Amino acid replacements in a minibinder against a YdeI/OmpD-associated family protein

The target was a YdeI/OmpD-associated family protein from Macrococcus bohemicus, possibly a single domain of it.

Target sequence: MKIHFYIKEAIRIEKSGVKSPKKEHGPLEIPLELEEAFKENERLREAFYKLTPGRQRAYAIEISKAKRSETKRNRIEKYTEKIYQGKGLLER

Starting binder sequence: SNDDDRYSDKNIALIIGDFKDDAERFIKAVRAGKLSEGELRAILRELREYVEFSRFILRNNPEMDPGLRRYVESVIRILERRIREVERRLQ

Computed backbone of the complex, before any changes:
Amino acid sequence: MKIHFYIKEAIRIEKSGVKSPKKEHGPLEIPLELEEAFKENERLREAFYKLTPGRQRAYAIEISKAKRSETKRNRIEKYTEKIYQGKGLLER
Amino acid sequence: SNDDDRYSDKNIALIIGDFKDDAERFIKAVRAGKLSEGELRAILRELREYVEFSRFILRNNPEMDPGLRRYVESVIRILERRIREVERRLQ
């Protein structure tokens, strides 16, 4: 599914009075270091939010698992190209 | 595998739950019958990645709560059924 298509469909459904897909397992929590990266890199922010919800959460959790901010930033840097490409964590 | 391959039970439940929810949204769109071949193939790629990640989690988290393990396995079966449904639409 195109990320663009998914986002546009969610907007259309919300306007029609049908609720967007629910996050039954809790809201997506974006770690501070990723929010900081988004402020400094708009391309990354746009590419990240074009991912499916499942991919967004998988990346957010993978980054959040790190104990230290430096490690979190290293993971963000590690995954930036995959995110640009619309890929998941394990995808080649 | 190492600690980078390990996820807490809470994190597993969150990730796997989103995969299931995404798959249900995808299949509703597929069943509506308005998707192009390219869109169907994009959904298929997403579902296949979800199966791959879910199996990676099973392999690398042997100490997972047994009930949660059964849940992950059930979601994999759901994902595989959805994959077959999309594949039929592409034939």

However plausible, all structures and binding effects below were computed, not measured.

1. The first mutant carried E49Y and E52M in binder helix 2. Glu49 had contacted the target's Gly88 and salt-bridged Arg55 but lay near like-charged Glu91; Glu52 had grazed Leu90. The variant was predicted to be an improved binder and succeeded the starting design as the reference. Tyr49 lay against target Arg55, Gly88, Leu90 and Glu91 and hydrogen-bonded to the backbone of Leu89 and Leu90, while Met52 met Leu90. Together they probably relieved repulsion and covered a greasy loop.

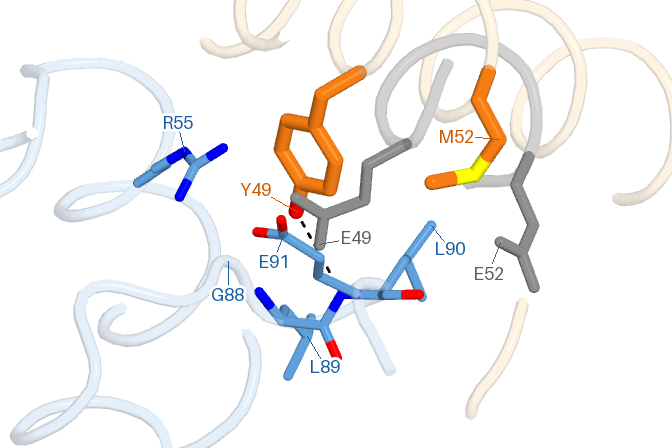
E49Y and E52M beside target Arg55 and Gly88 to Glu91, with old side chains gray, new ones orange and target residues blue. These views use one predicted model apiece and draw its polar contacts as dashes; the text counts only contacts that most of the models share.

2. K28W and E39I replaced a helix 1 lysine that brushed target Ser20 and a helix 2 glutamate without steady contacts. Note: the pair was expected to weaken the complex. Trp28 reached target Val18, Ile39 found no partner, and the binder shifted, losing its Arg45 salt bridge to target Glu91. The peripheral contact apparently did not compensate.

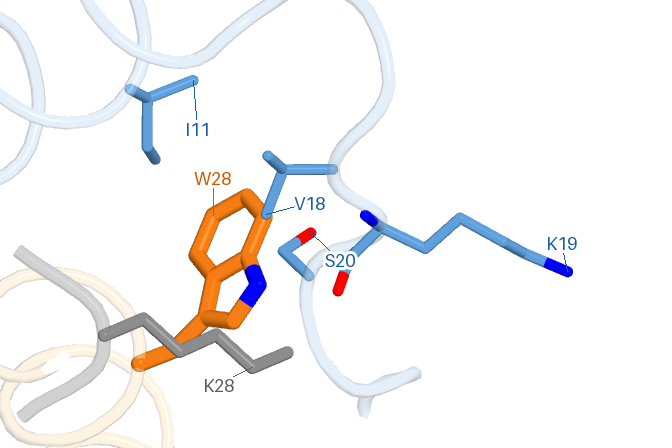
K28W with target Ile11, Val18, Lys19 and Ser20.

3. I15A and R25Y altered helix 1, where Ile15 had rested on target Ile61 and Arg25 had skimmed Pro53. Upon these replacements, the modelled complex formed far less readily. Tyr25 found target Ile11, but Ala15 scarcely reached Arg57 and Ile61, and binder Tyr49 lost Leu90. Alanine may have left a hydrophobic gap, although neither replacement was tested alone.

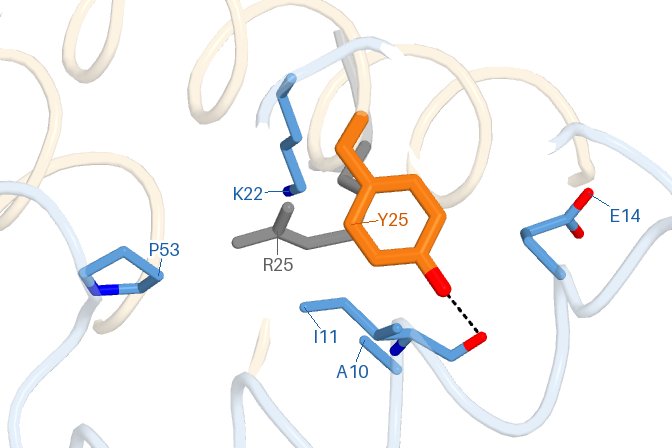
R25Y with target Ala10, Ile11, Glu14, Lys22 and Pro53.

4. A42Y enlarged a helix 2 residue that had no steady target contact. Predicted binding strength seemed lower than for the reference. Tyr42 only grazed target His4 and Thr52, while binder Arg45 lost its salt bridge to Glu91 and Tyr49 released Leu90. The ring probably disturbed neighboring contacts for little return.

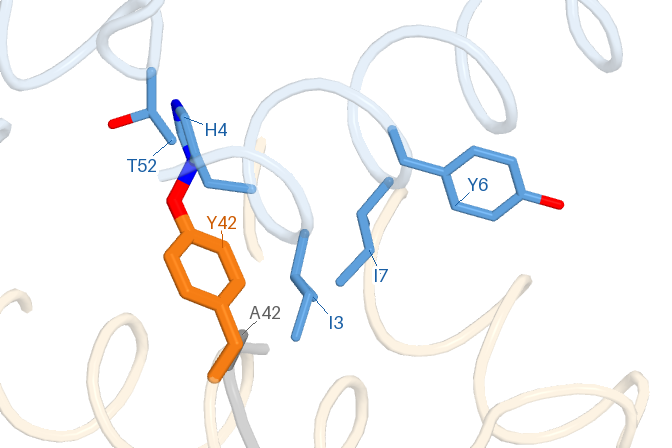
A42Y with target Ile3, His4, Tyr6, Ile7 and Thr52.

5. E46W replaced the helix 2 glutamate that hydrogen-bonded to target Thr52 and salt-bridged Arg55. The mutant behaved as a compromised binder in the predictions. Trp46 lay against target Ile7, Thr52 and Arg55 but kept neither polar interaction, suggesting that charge pairing mattered more here than added surface.

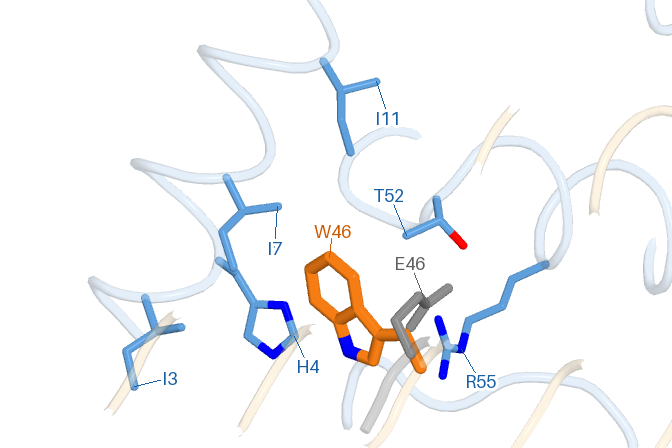
E46W with target Ile7, Thr52 and Arg55.

6. D21E and Y49H were combined. In helix 1, Asp21 had hydrogen-bonded to target His25; Tyr49 had spanned Arg55 and the Gly88 to Glu91 loop. Note: this mutant was expected to weaken the complex greatly. Glu21 preserved the His25 bond, whereas His49 retained only Arg55 and Gly88. The shorter ring's loss of backbone hydrogen bonds was the likelier cause.

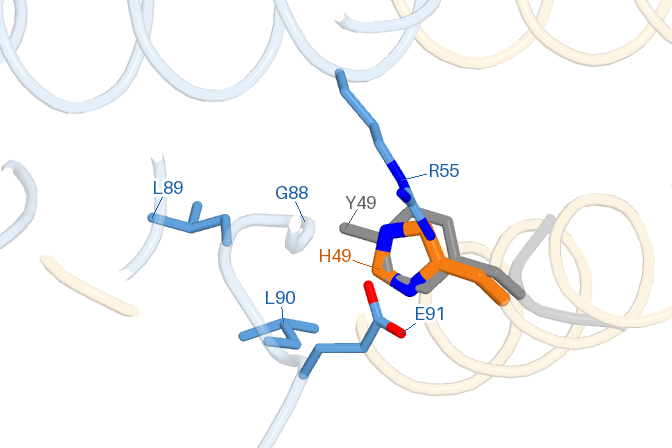
Y49H with target Arg55 and Gly88 to Glu91.

7. L14M and F56L changed a helix 1 leucine touching target His25 and Arg57 and a helix 2 phenylalanine touching Leu90. With both in place, the complex was computed to form less readily. Each new side chain kept the same partners, but binder Tyr49 lost Leu90. A looser fit around that target leucine was one possible explanation.

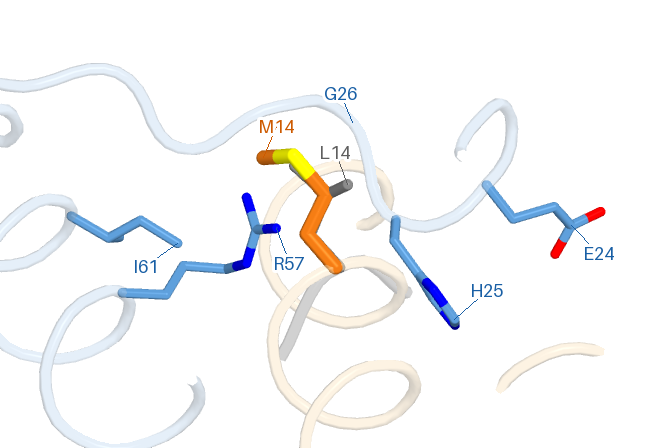
L14M with target His25, Arg57 and Ile61.

8. D18M and F53W came next. Helix 1 Asp18 had contacted target Gly54 and salt-bridged Arg57; helix 2 Phe53 had covered Ala58, Leu89 and Leu90. Binding strength was predicted to fall far below that of the reference. Met18 touched target Pro53, Gly54 and Arg57 without a salt bridge, Trp53 kept the old partners, and the binder moved. Lost charge pairing, crowding by the larger ring, or both could have been responsible.

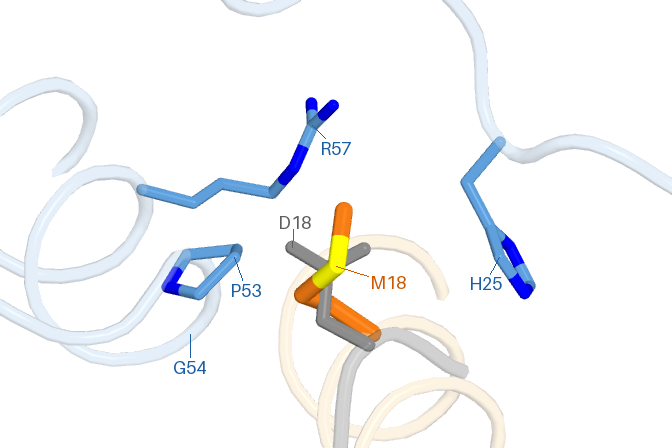
D18M with target His25, Pro53, Gly54 and Arg57.

9. E46F again replaced the glutamate paired with target Thr52 and Arg55. The modelled variant behaved as a severely compromised binder. Phe46 sat against target Tyr6, Thr52 and Arg55 without a hydrogen bond or salt bridge. As with tryptophan, the missing carboxylate probably accounted for the decline.

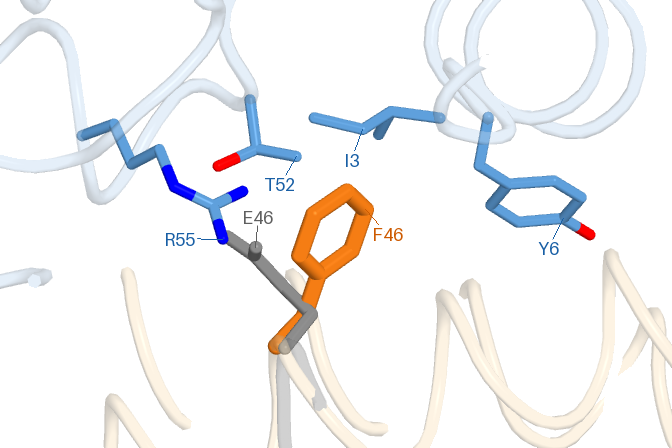
E46F with target Ile3, Tyr6, Thr52 and Arg55.

10. E39R reversed the charge at a helix 2 position lacking steady target contacts. Note: the replacement was expected to weaken the complex. Arg39 had no steady partner either, yet the binder shifted and its Tyr49 let go of target Leu90. Direct contacts did not explain this.

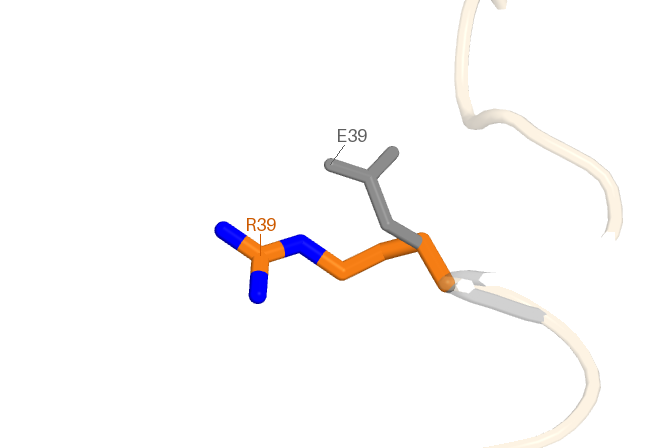
E39R, with the old binder laid onto the new pose and no target residue close enough to draw.

11. N11V and F26V both lay in helix 1, where Asn11 had contacted target Ile61 and Phe26 had brushed Thr52. Upon this change, the complex was predicted to form far less readily. No reliable binding arrangement emerged, so new contacts could not be assigned. Valine's poor helix propensity may have contributed.

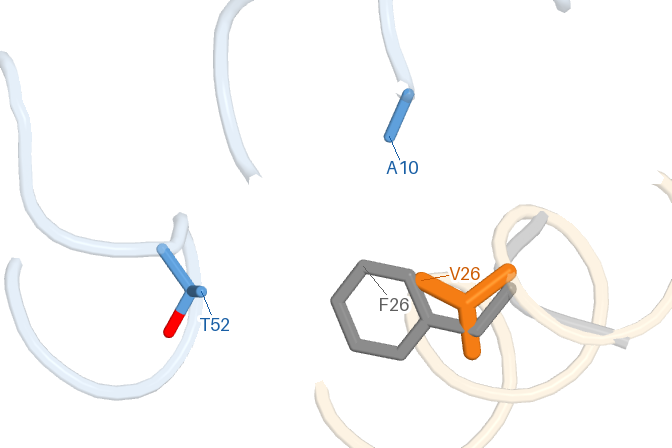
F26V near target Ala10 and Thr52, with the variant laid onto the earlier design's pose.

12. I15L moved the branch point of the helix 1 side chain resting on target Ile61. Computed binding strength seemed higher than for the reference, and this mutant became the new reference. Leu15 reached target Arg57 and Ala58 as well as Ile61. Leucine probably filled this patch on the target helix better than isoleucine or alanine.

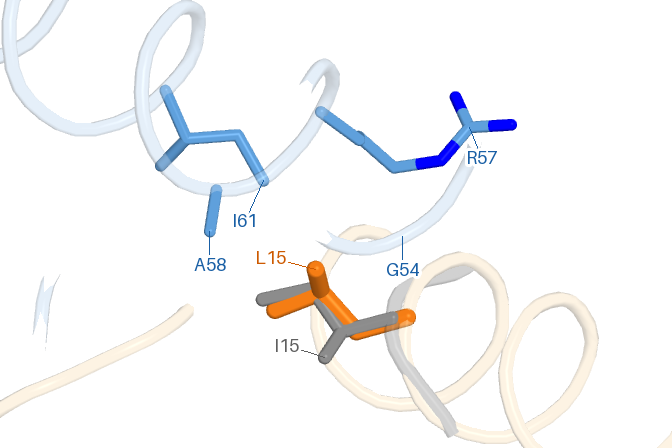
I15L with target Gly54, Arg57, Ala58 and Ile61.

13. L15I and F56H replaced the leucine spanning target Arg57, Ala58 and Ile61 and the phenylalanine on Leu90. The variant was modelled as a compromised binder. Ile15 held only target Ile61, His56 stayed on Leu90, and the binder was displaced. Undoing the previous gain probably contributed, and polar histidine may have suited a leucine partner poorly.

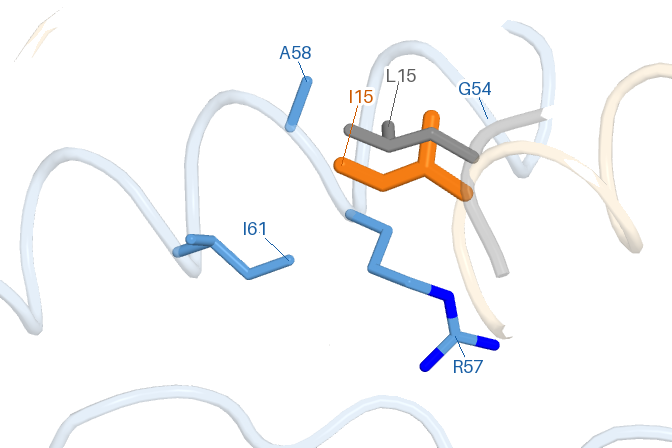
L15I with target Gly54, Arg57, Ala58 and Ile61.

14. E46Y and Y49F altered the glutamate bound to target Thr52 and Arg55 and the tyrosine bonded to the Leu89 and Leu90 backbone. Note: a much weaker complex was expected. Tyr46 touched target His4, Thr52 and Arg55, with a hydrogen bond to Arg55 in place of the salt bridge. Phe49, lacking a hydroxyl, lost the backbone bonds, and the binder shifted. Both polar losses plausibly mattered.

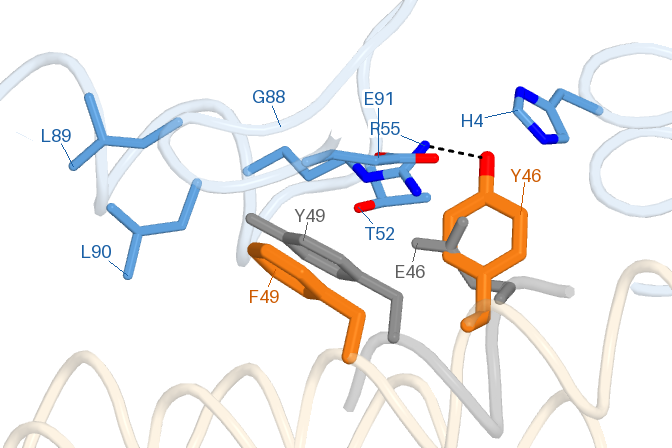
Y49F and E46Y with target His4, Thr52, Arg55 and Gly88 to Glu91.

15. D4L was paired with E46D. In the binder's N-terminal loop, Asp4 had salt-bridged target Arg75 and made a backbone hydrogen bond to Lys65, but sat near like-charged Glu62; Glu46 had engaged Thr52 and Arg55. Upon these replacements, the predicted complex formed more readily, and the mutant became the reference. Leu4 leaned on target Glu62, and Asp46 kept only the Arg55 salt bridge. In the shifted pose, binder Asp22 bonded to the target's Gly54 backbone and Phe26 met Thr52, although Tyr49 lost Leu90. Less repulsion with retained charge pairing may have helped, but the replacements were not separated.

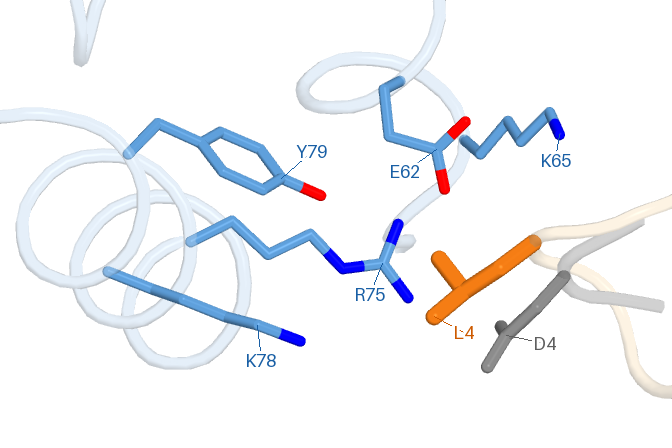
D4L near target Glu62, Lys65 and Arg75, with the old binder laid onto the new pose.

16. D18E lengthened the helix 1 acid that touched target His25 and salt-bridged Arg57. Predicted binding strength seemed about level with the reference, which was retained. Glu18 traded target His25 for Pro53 and Gly54 and kept the salt bridge, suggesting that charge mattered more than length.

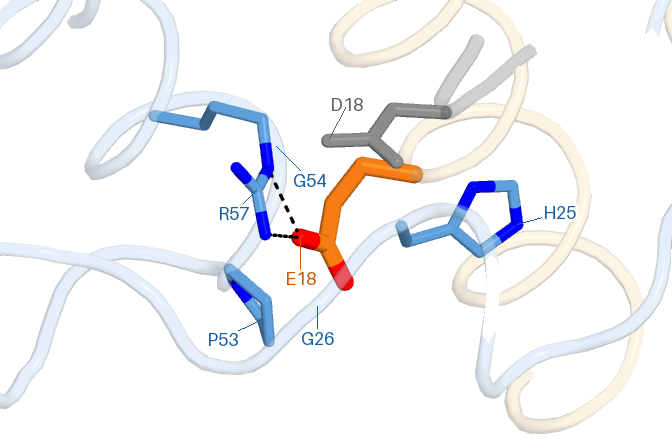
D18E with target His25, Pro53, Gly54 and Arg57.

17. N11Y and D22I changed helix 1, where Asn11 had touched target Ile61 and Asp22 had contacted Pro53 and hydrogen-bonded to the Gly54 backbone. In the model, the variant behaved as a badly compromised binder. Tyr11 added target Lys65 and Ser64, bonding to the latter's backbone, while Ile22 kept only Pro53. The binder moved, perhaps pushed by the ring or freed by the lost Gly54 bond.

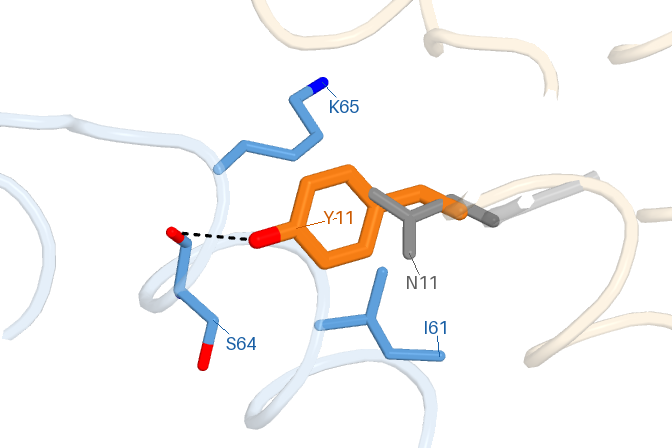
N11Y with target Ile61, Ser64 and Lys65.

18. N11D put a charge on the helix 1 residue beside target Ile61. Note: it was expected to leave the complex essentially unchanged, and the reference was kept. Asp11 still touched target Ile61; binder Tyr49 regained Leu90, but lost its packing against Leu89, and Leu15 lost Ile61. A similarly sized polar side chain appeared to be tolerated.

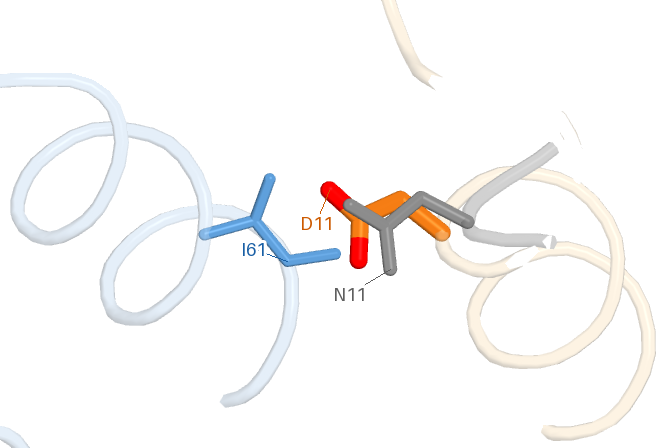
N11D with target Ile61.

19. D22N and F26L replaced the helix 1 aspartate engaging target Pro53 and Gly54 and the phenylalanine resting on Thr52. With this pair, the complex was predicted to form less readily. Asn22 moved to target Thr52 and lost the Gly54 bond, while Leu26 made no steady contact. Either a weaker hydrogen-bond acceptor or the missing ring could have loosened this region.

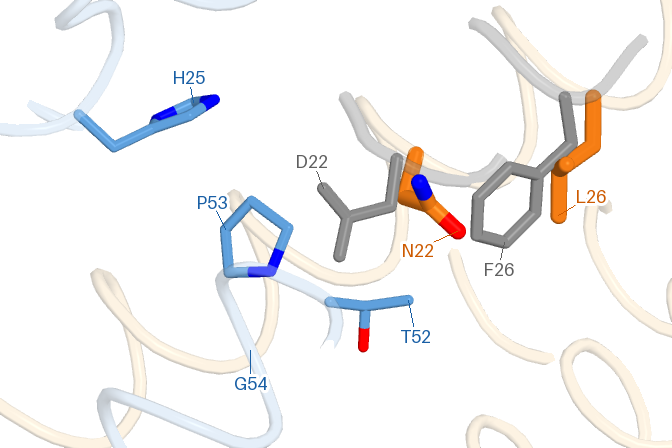
D22N and F26L with target His25, Thr52, Pro53 and Gly54.

The best design was mutant 15, carrying D4L, I15L, E46D, E49Y and E52M. It was predicted to bind far better than the starting design, with a confidently modelled interface.

Final binder sequence: SNDLDRYSDKNIALLIGDFKDDAERFIKAVRAGKLSEGELRAILRDLRYYVMFSRFILRNNPEMDPGLRRYVESVIRILERRIREVERRLQ

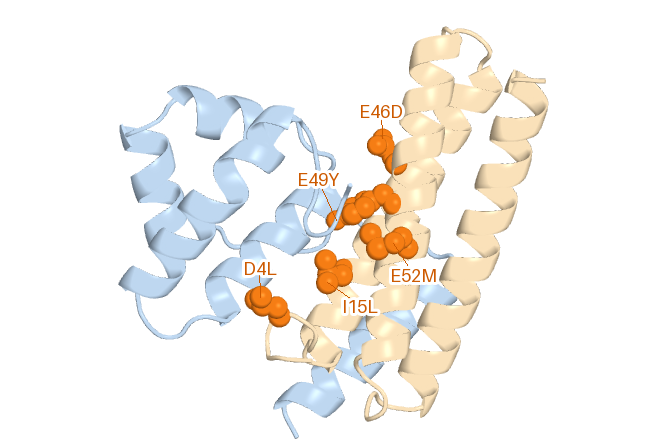
The final complex, with the target pale blue, the binder pale orange and side chains differing from the start as orange spheres.

For this target, the predictions favored acids facing its arginines: aspartate or glutamate at binder position 18 for Arg57, and at 46 for Arg55. They favored leucine at 15 against target Arg57, Ala58 and Ile61, and tyrosine at 49, whose hydroxyl could reach the Leu89 backbone. Binder Met52, Phe53 and Phe56 supplied hydrophobic cover for target Leu90. Binder Asp22, Phe26 and Tyr50 held the target's Thr52 to Gly54 segment, and position 11 accepted asparagine or aspartate. At the N-terminus, binder Leu4 and Tyr7 met target Glu62, while Asp3 paired with Arg75. Several of these preferences rested on paired replacements or on contacts alone.

The predictions argued against aromatic residues at binder position 46, tyrosine at 42 and arginine at 39. With less certainty, they also disfavored shrinking 15 or 26, removing the charge at 18 or 22, and giving up Tyr49.